The binder covers a patch of the target built mostly from helices, with one strand residue at its edge. The patch mixes greasy side chains with many positively charged ones, a scattering of polar groups and an occasional acid. The target is the toxin component of a RelE-family toxin-antitoxin system, a family best known for toxins that cut messenger RNA. The binder is a minibinder of 66 residues. Every structure and every outcome described here comes from computation on predicted complexes; nothing has been measured in a laboratory.

Target sequence: MTWNVEFTDRARRDLRDILDYITYKFHEPQTAVKLVRQITKEILSLDNMPMRYRLYDNEPLKSQGLRCFPVKNYIVFYYPDESKNTVYAVRIIYGGRDIRHKLMETEPNNFKTKSPPEEC
Starting design, the first reference: MSEAEKMFDIILDILISSKNKGEILRELAKYMYKFEKRAKERGGLTEEEQEVYDILSMLYDIALDD

The two are predicted to dock like this:
């Protein structure tokens, strides 16, 4: 069974922040696009067997079904929703000390994807 | 909207939409062609436009080597 894979608005912003940071602060645009390519490819692979990675260790997010896996120095957080046959990539966070704090900035309702306004 | 702001949105739209190498290359080529056409019509690109084109080209090469 193939799942839909969606990136929440916050996950998209996390990826844009990674691109911006590595491209402009470290002046490494090739590294930035290579990394983001690798991250998005791995997330899209969750269209198959999305339960294969472990649950996040801490409550309440563990009981809510939050799962995670590493790509390079980043950790991808995602949420399989069987009722919608959809995997939601919700955060992509640099694997430093502050993981738990940064996750608590994500509200459960932040999984809703807002359609961007159409271009004027 | 500046070309730099559009660049990251373009890259993410392409990469989020497909993991398939051929689809990614096809979409990148469409955007790169827009800049190539603009360069030909104007006799060049601005510095910002050239930066965008260069980064799209880097991603193209990365996807090609997958």
């Amino acid at each position: 069974m193939t799942w839909n894979v969606e990136f929440t608005d916050r996950a998209r912003r996390d990826l844009r922040d990674i691109l911006d940071y590595i491209t402009y602060k470290f002046h490494e645009p090739q590294t930035a696009v290579k990394l983001v390519r690798q991250i998005t490819k791995e997330i899209l692979s969750l269209d198959n067997m999305p339960m294969r990675y472990r649950l996040y260790d801490n409550e309440p997010l563990k009981s809510q079904g939050l799962r995670c896996f590493p790509v390079k120095n980043y950790i991808v957080f995602y949420y399989p929703d069987e009722s919608k046959n959809t995997v939601y990539a919700v955060r992509i966070i640099y694997g430093g000390r502050d993981i738990r704090h940064k996750l608590m900035e994500t509200e459960p309702n932040n999984f809703k994807t807002k359609s961007p306004p159409e271009e004027c | 909207m500046s070309e730099a702001e559009k660049m990251f949105d373009i890259i993410l739209d392409i990469l989020i939409s497909s993991k398939n190498k051929g689809e990614i290359l096809r979409e990148l080529a469409k955007y790169m062609y827009k800049f190539e056409k603009r360069a030909k019509e104007r006799g060049g690109l601005t510095e910002e436009e050239q930066e965008v084109y260069d980064i799209l080209s880097m991603l193209y090469d990365i996807a090609l080597d997958d």

Two binder helices do most of the work. On helix 1, Phe8, Leu12, Leu15 and Ile16 present hydrophobic side chains to the target, while Asp9 and Asp13 face the target's Arg16 and Arg12. On helix 3, Ile55, Met58, Leu59 and Ile62 lie along a target stretch running from Pro29 to Lys34, and Glu51 meets the target's Tyr24. Two loop residues add charge pairs: Lys19 with the target's Asp47, and Asp66 with its Arg37.

The first design puts asparagine in place of Phe8. The phenylalanine, on helix 1, lies against the target's Arg16, Leu19, Asp20, Thr23 and Tyr24. The substitution is predicted to strongly destabilize the complex, so the reference stands. Asn8 keeps Arg16 and Leu19 and hydrogen-bonds to Asp20, but loses Thr23 and Tyr24. Elsewhere, the salt bridges of binder Asp13 and Lys19 disappear. A small polar side chain probably replaces too little of the ring's hydrophobic surface.

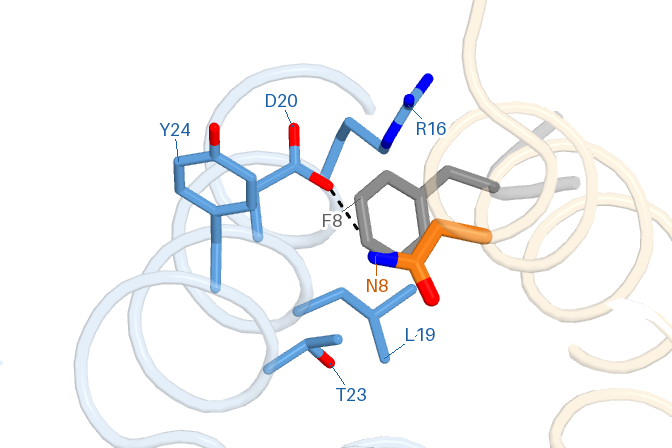
Asparagine in place of Phe8, with the old side chain in gray, the new one in orange and the target's Arg16, Leu19, Asp20, Thr23 and Tyr24 in blue. Here and below, any dashes link polar atoms that lie close in one sampled model; a bond that most other predictions lack is treated as absent in the text.

Next comes tyrosine in place of Phe8, which keeps the aromatic ring and adds a hydroxyl among the same five target residues. This too is predicted to destabilize the complex by a large margin, and phenylalanine stays. Tyr8 gains a hydrogen bond to the target's Asp20 but no longer reaches Thr23 or Tyr24, and binder Glu51 also loses Tyr24. The lost contacts around Tyr24 may contribute, though they hardly explain so large a drop.

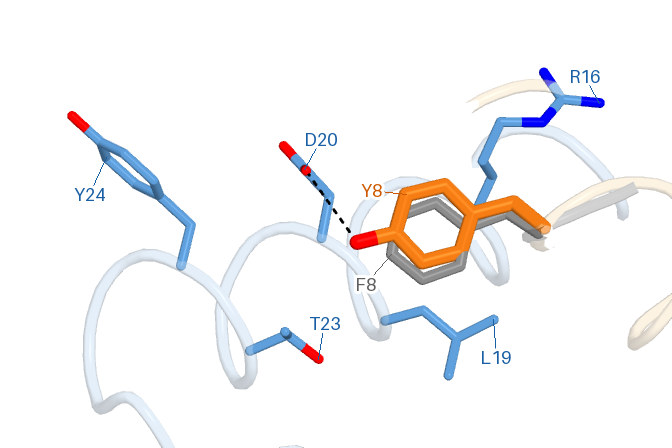
Tyrosine in place of Phe8, shown with the target's Arg16, Leu19, Asp20, Thr23 and Tyr24.

The third design combines arginine in place of Phe8 with aspartate in place of Ile62. Ile62, on helix 3, rests against the target's Val33 and Lys34. Together the substitutions are predicted to destabilize the complex severely, and neither is kept. Arg8 forms a salt bridge with the target's Asp20, a hydrogen bond to Tyr24 and contacts with Leu19 and Tyr24; Asp62 pairs with Arg37. These new charge pairs apparently do not repay the hydrophobic contact given up, but the pair of changes cannot be divided into shares.

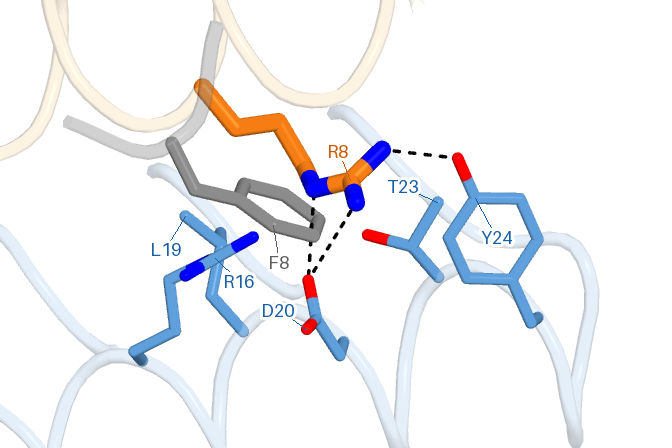
Arginine in place of Phe8, shown with the target's Arg16, Leu19, Asp20, Thr23 and Tyr24.

Another double design has phenylalanine in place of Asp13 and proline in place of Lys19. Asp13 forms a salt bridge with the target's Arg12; Lys19, in the loop after helix 1, touches Leu44 and pairs with Asp47. The stability of the complex is predicted to be about the same, and the reference does not change. Phe13 now lies against the target's Pro116 and Pro117, while Pro19 only grazes Leu44. The new hydrophobic contacts may offset the lost charge pairs, although the two effects are not separated.

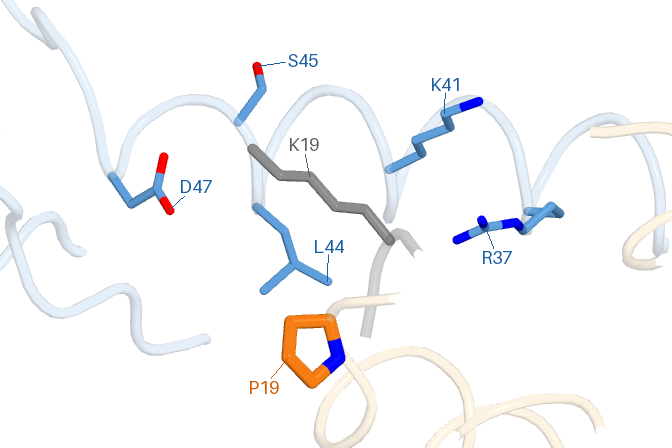
Proline in place of Lys19, shown with the target's Arg37, Lys41, Leu44, Ser45 and Asp47.

Aspartate in place of Phe8 is then joined by lysine in place of Asp13, so one residue gains a negative charge and the other reverses its own. The aromatic contacts of Phe8 and the salt bridge from Asp13 to the target's Arg12 are both at stake. The prediction is again a strongly destabilized complex, and both substitutions are dropped. Asp8 pairs with the target's Arg16 but sits near the like charge of Asp20, and Lys13 finds no lasting partner. Lost hydrophobic surface and unfavorable charge both plausibly contribute.

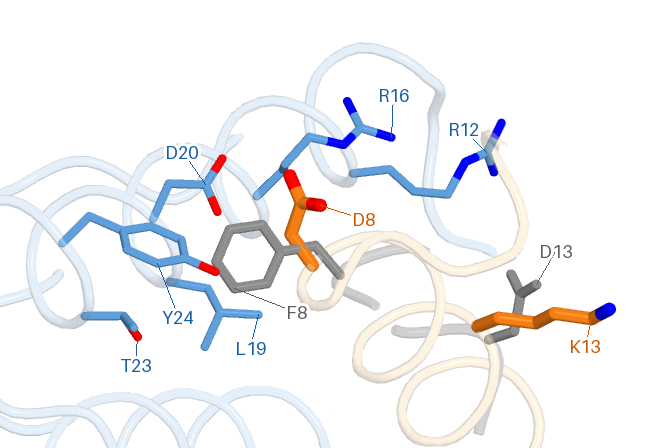
Aspartate in place of Phe8 and lysine in place of Asp13, shown with the target's Arg12, Arg16, Leu19, Asp20, Thr23 and Tyr24.

Isoleucine in place of Leu12 is a gentler change, one hydrophobic side chain for another of the same size. Leu12 lies in the middle of helix 1 against the target's Leu15, Arg16 and Leu19. The substitution is predicted to neither stabilize nor destabilize the complex noticeably, and leucine remains. Ile12 touches the same three residues, which fits the similar chemistry, even though Lys19 loses its contacts with Leu44 and Asp47.

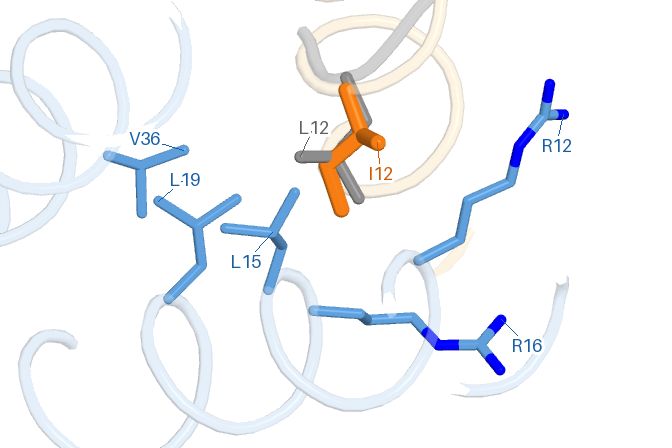
Isoleucine in place of Leu12, shown with the target's Arg12, Leu15, Arg16, Leu19 and Val36.

A harsher change at the same position, lysine in place of Leu12, comes with glutamate in place of Lys19. The first puts a positive charge where leucine meets the target's Leu15, Arg16 and Leu19; the second reverses the charge that faces Asp47. The pair is predicted to destabilize the complex strongly, and the reference is retained. The predicted placement is too uncertain for any new contacts to be described. Charge in a hydrophobic spot, and like charges near Arg16 and Asp47, are likely problems, but their shares are unknown.

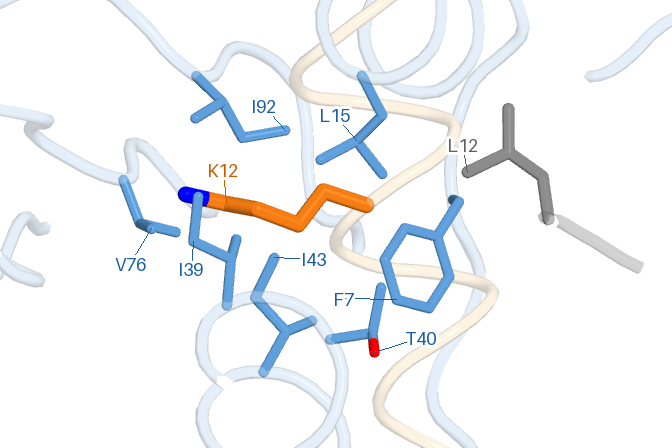
Lysine in place of Leu12, laid onto the pose of the earlier design, shown with target residues including Phe7, Leu15, Thr40 and Ile43.

The following design joins two substitutions already seen singly: tyrosine in place of Phe8 and isoleucine in place of Leu12. It is predicted to be far less stable than the reference, which carries on unaltered. Tyr8 touches only the target's Leu19 and Asp20, and Ile12 only Leu15, while Glu51 loses its packing against Tyr24. Since isoleucine alone is predicted to be neutral and tyrosine alone costly in this reference, the tyrosine is the likelier source of the loss.

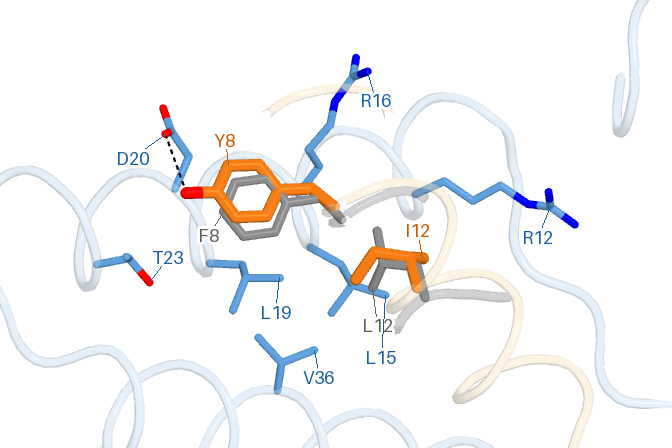
Tyrosine in place of Phe8 and isoleucine in place of Leu12, shown with target residues including Leu15, Arg16, Leu19, Asp20 and Thr23.

Isoleucine in place of Leu12 returns, now with aspartate in place of Glu51. Glu51, on helix 3, both touches and hydrogen-bonds to the target's Tyr24, and aspartate keeps the acid on a shorter side chain. The complex is predicted to be strongly destabilized, and neither change is adopted. Yet Asp51 retains both interactions with Tyr24, and Ile12 still meets Leu15 and Arg16. Because isoleucine alone is neutral, suspicion falls on the shorter acid or on the combination, but the contacts do not explain the size of the loss.

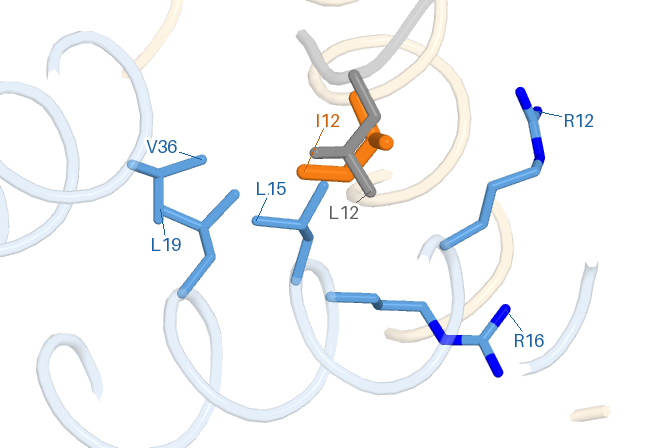
Isoleucine in place of Leu12, from the design that also changes Glu51, shown with the target's Arg12, Leu15, Arg16, Leu19 and Val36.

Tryptophan in place of Leu15 tests a much larger side chain. Leu15, farther along helix 1, nestles against the target's Val36, Arg37 and Thr40. The substitution is predicted to destabilize the complex greatly, so leucine stays. No reliable arrangement of the new side chain emerges from the prediction, leaving its contacts unknown. The simplest inference is one of size: tryptophan may be too bulky for this site.

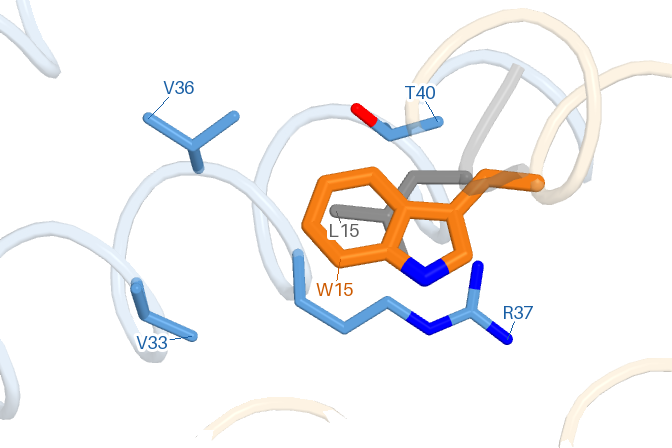
Tryptophan in place of Leu15, shown with the target's Val33, Val36, Arg37 and Thr40.

On helix 3, the next design has tyrosine in place of Met58, whose flexible side chain rests on the target's Pro29 and Gln30. This substitution is predicted to stabilize the complex, and the design carrying Tyr58 becomes the reference. Tyr58 keeps Gln30 and trades Pro29 for Val33. Around it, Ile55 also reaches Val33 and Leu59 reaches Arg37, while Phe8 gives up Asp20 and Tyr24. The aromatic ring probably offers useful hydrophobic surface to Val33.

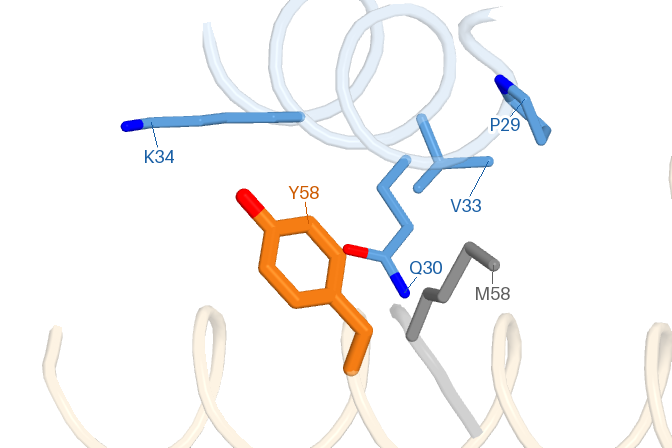
Tyrosine in place of Met58, shown with the target's Pro29, Gln30, Val33 and Lys34.

With Tyr58 in place, tyrosine is tried once more in place of Phe8, which in this reference touches the target's Arg16, Leu19 and Thr23. Now the complex is predicted to be about as stable as before, and Phe8 is kept. Tyr8 holds all three contacts and adds a hydrogen bond to Thr23. Retaining the ring's contacts may be why tyrosine is tolerated here and not in the starting design, a reminder that a substitution's effect depends on its surroundings.

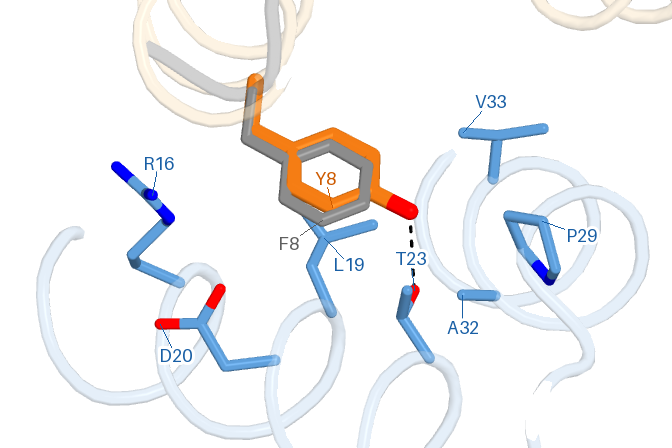
Tyrosine in place of Phe8 in the design with Tyr58, shown with target residues including Arg16, Leu19, Asp20, Thr23 and Val33.

Methionine in place of Leu12 exchanges a branched hydrophobic side chain for a straighter, more flexible one. In the current reference, Leu12 meets the target's Arg12, Leu15, Arg16 and Leu19. The substitution is predicted to destabilize the complex, and leucine is retained. Met12 keeps all but Arg12. Asp9 and Asp13 of the binder both lose their salt bridges with that same arginine, and these lost charge pairs are a plausible reason for the decline.

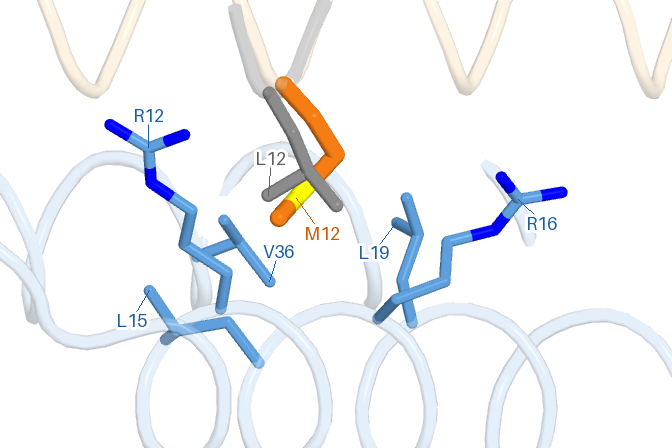
Methionine in place of Leu12, shown with the target's Arg12, Leu15, Arg16, Leu19 and Val36.

Glycine in place of Asp9 removes a side chain altogether. Asp9 forms salt bridges with the target's Arg12 and Arg16, and its backbone hydrogen-bonds to Arg12. The complex is predicted to be destabilized, so the aspartate remains. Gly9 merely skims Arg16, and although the backbone of Glu5 picks up a hydrogen bond to that arginine, Leu12 loses Arg12 and Leu19. The missing negative charge opposite two arginines likely matters most.

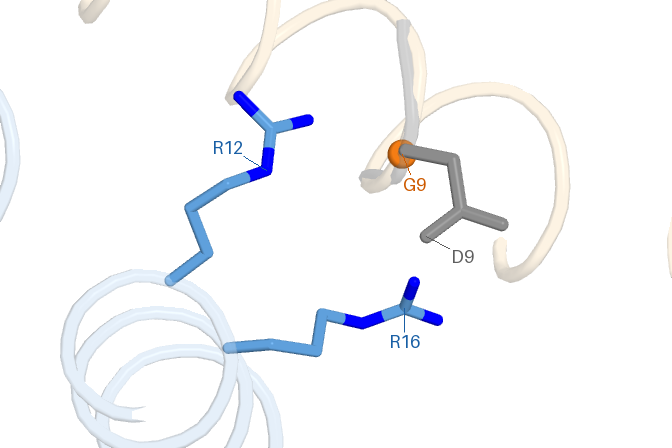
Glycine in place of Asp9, shown with the target's Arg12 and Arg16.

Two substitutions near the start of the chain come next: glutamine in place of Met1 and tyrosine in place of Ala4. Met1 has no lasting contact with the target, and Ala4, at the beginning of helix 1, only brushes Tyr24. Together they are predicted to stabilize the complex, and both are carried into the new reference. Tyr4 settles against the target's Thr23 and Pro29, and Tyr58 gains Lys34, while Gln1 remains without a steady contact. The larger aromatic surface of Tyr4 is the likelier benefit, though no design tests it alone.

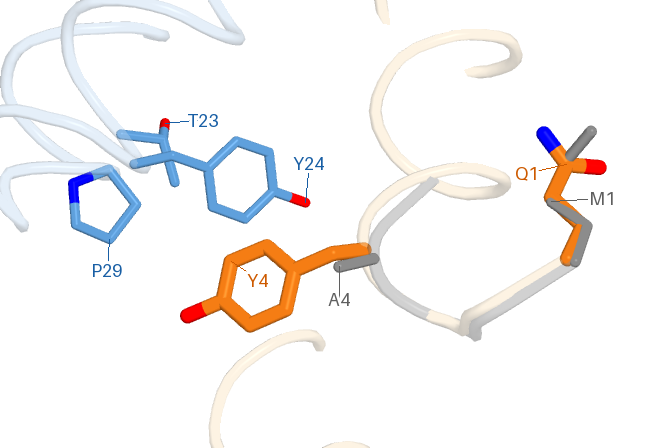
Tyrosine in place of Ala4 and glutamine in place of Met1, shown with the target's Thr23, Tyr24 and Pro29.

The design that follows trims two hydrophobic residues, with threonine in place of Ile16 and alanine in place of Leu59. Ile16 lies against the target's Phe7 and Arg12, and Leu59 against Arg37. The pair is predicted to destabilize the complex strongly and is set aside. Thr16 still touches Phe7 and hydrogen-bonds to Arg12, but Ala59 has no steady contact. Reduced hydrophobic surface is the probable cause, with the two contributions unresolved.

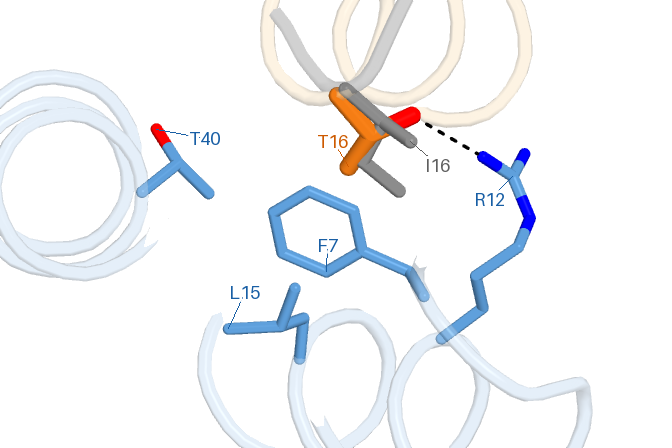
Threonine in place of Ile16, shown with the target's Phe7, Arg12, Leu15 and Thr40.

Lysine in place of Phe8 is paired with methionine in place of Ile24. Phe8 touches the target's Arg16, Leu19 and Thr23, whereas Ile24, on helix 2, just grazes Arg37. The prediction is a destabilized complex, and the reference keeps both original residues. Lys8 forms a salt bridge with Asp20 but lies near the like charge of Arg16 and loses Thr23; Met24 grazes Arg37 as before. The charge at position 8 is the more likely culprit, but the pair was not split.

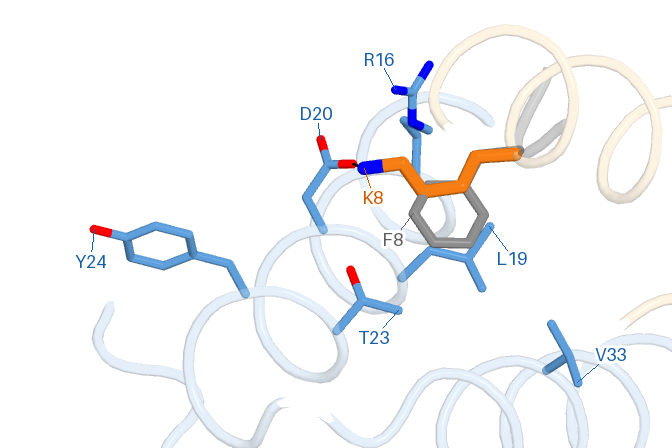
Lysine in place of Phe8, shown with target residues including Arg16, Leu19, Asp20, Thr23 and Tyr24.

Valine in place of Leu12 shortens that side chain while keeping it hydrophobic, against the target's Arg12, Leu15, Arg16 and Leu19. The predicted stability of the complex is essentially unchanged, and leucine stays. Val12 keeps only Leu15 and Arg16; Tyr4 loses Pro29 and Tyr58 loses Lys34. Staying hydrophobic may help, but the contacts alone would not foretell so even a result.

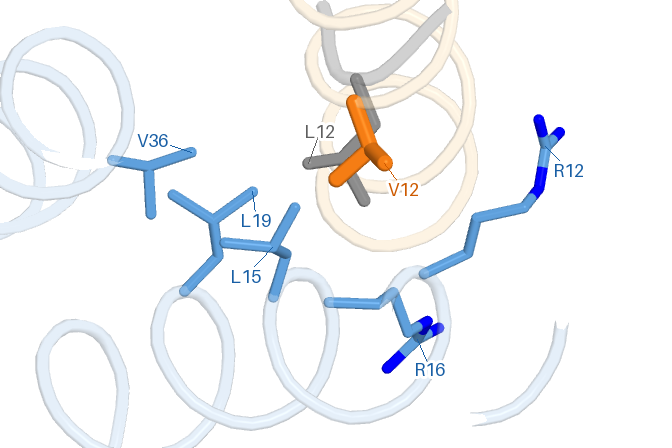
Valine in place of Leu12, shown with the target's Arg12, Leu15, Arg16, Leu19 and Val36.

The best design overall is therefore the one carrying Gln1, Tyr4 and Tyr58, predicted to form a more stable complex than the starting design.

Final design: QSEYEKMFDIILDILISSKNKGEILRELAKYMYKFEKRAKERGGLTEEEQEVYDILSYLYDIALDD

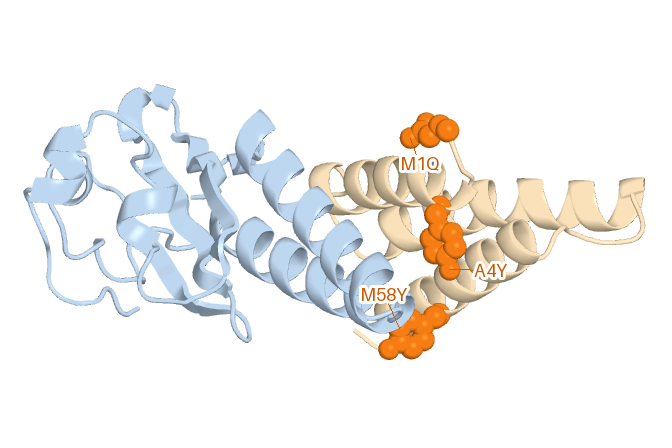
The whole final complex, with the target in pale blue, the binder in pale orange and the side chains that differ from the starting design, at positions 1, 4 and 58, as orange spheres.

Taken together, the predictions favor a binder that lays hydrophobic and aromatic side chains along the target's helices and sets acids opposite its arginines. Position 8 favors phenylalanine against the target's Arg16, Leu19 and Thr23. Tyrosine is tolerated there only once Tyr58 is present, and every design with a polar, non-aromatic or charged residue there fares worse, though some also carry a second change. Position 12 wants a hydrophobic side chain near Leu15 and Arg16: leucine, isoleucine and valine score alike when changed alone, methionine does worse, and lysine fails in a paired design.

Position 9 favors aspartate, facing Arg12 and Arg16. Asp13 also pairs with Arg12, but is less clearly required, since phenylalanine there is tolerated alongside Pro19. Position 15 suits leucine and not tryptophan. Hydrophobic side chains at 16 and 59 appear worth keeping, though they were trimmed only together, and the same caution applies to Ile62. Glu51 is best left alone until its change is tested singly. Tyrosine at 58 is favored near Gln30, Val33 and Lys34, and tyrosine at 4 probably helps near Thr23 and Pro29. What to avoid is trading hydrophobic contact for a lone new hydrogen bond or salt bridge, placing positive charge beside the target's arginines, and forcing excess bulk into the site of Leu15.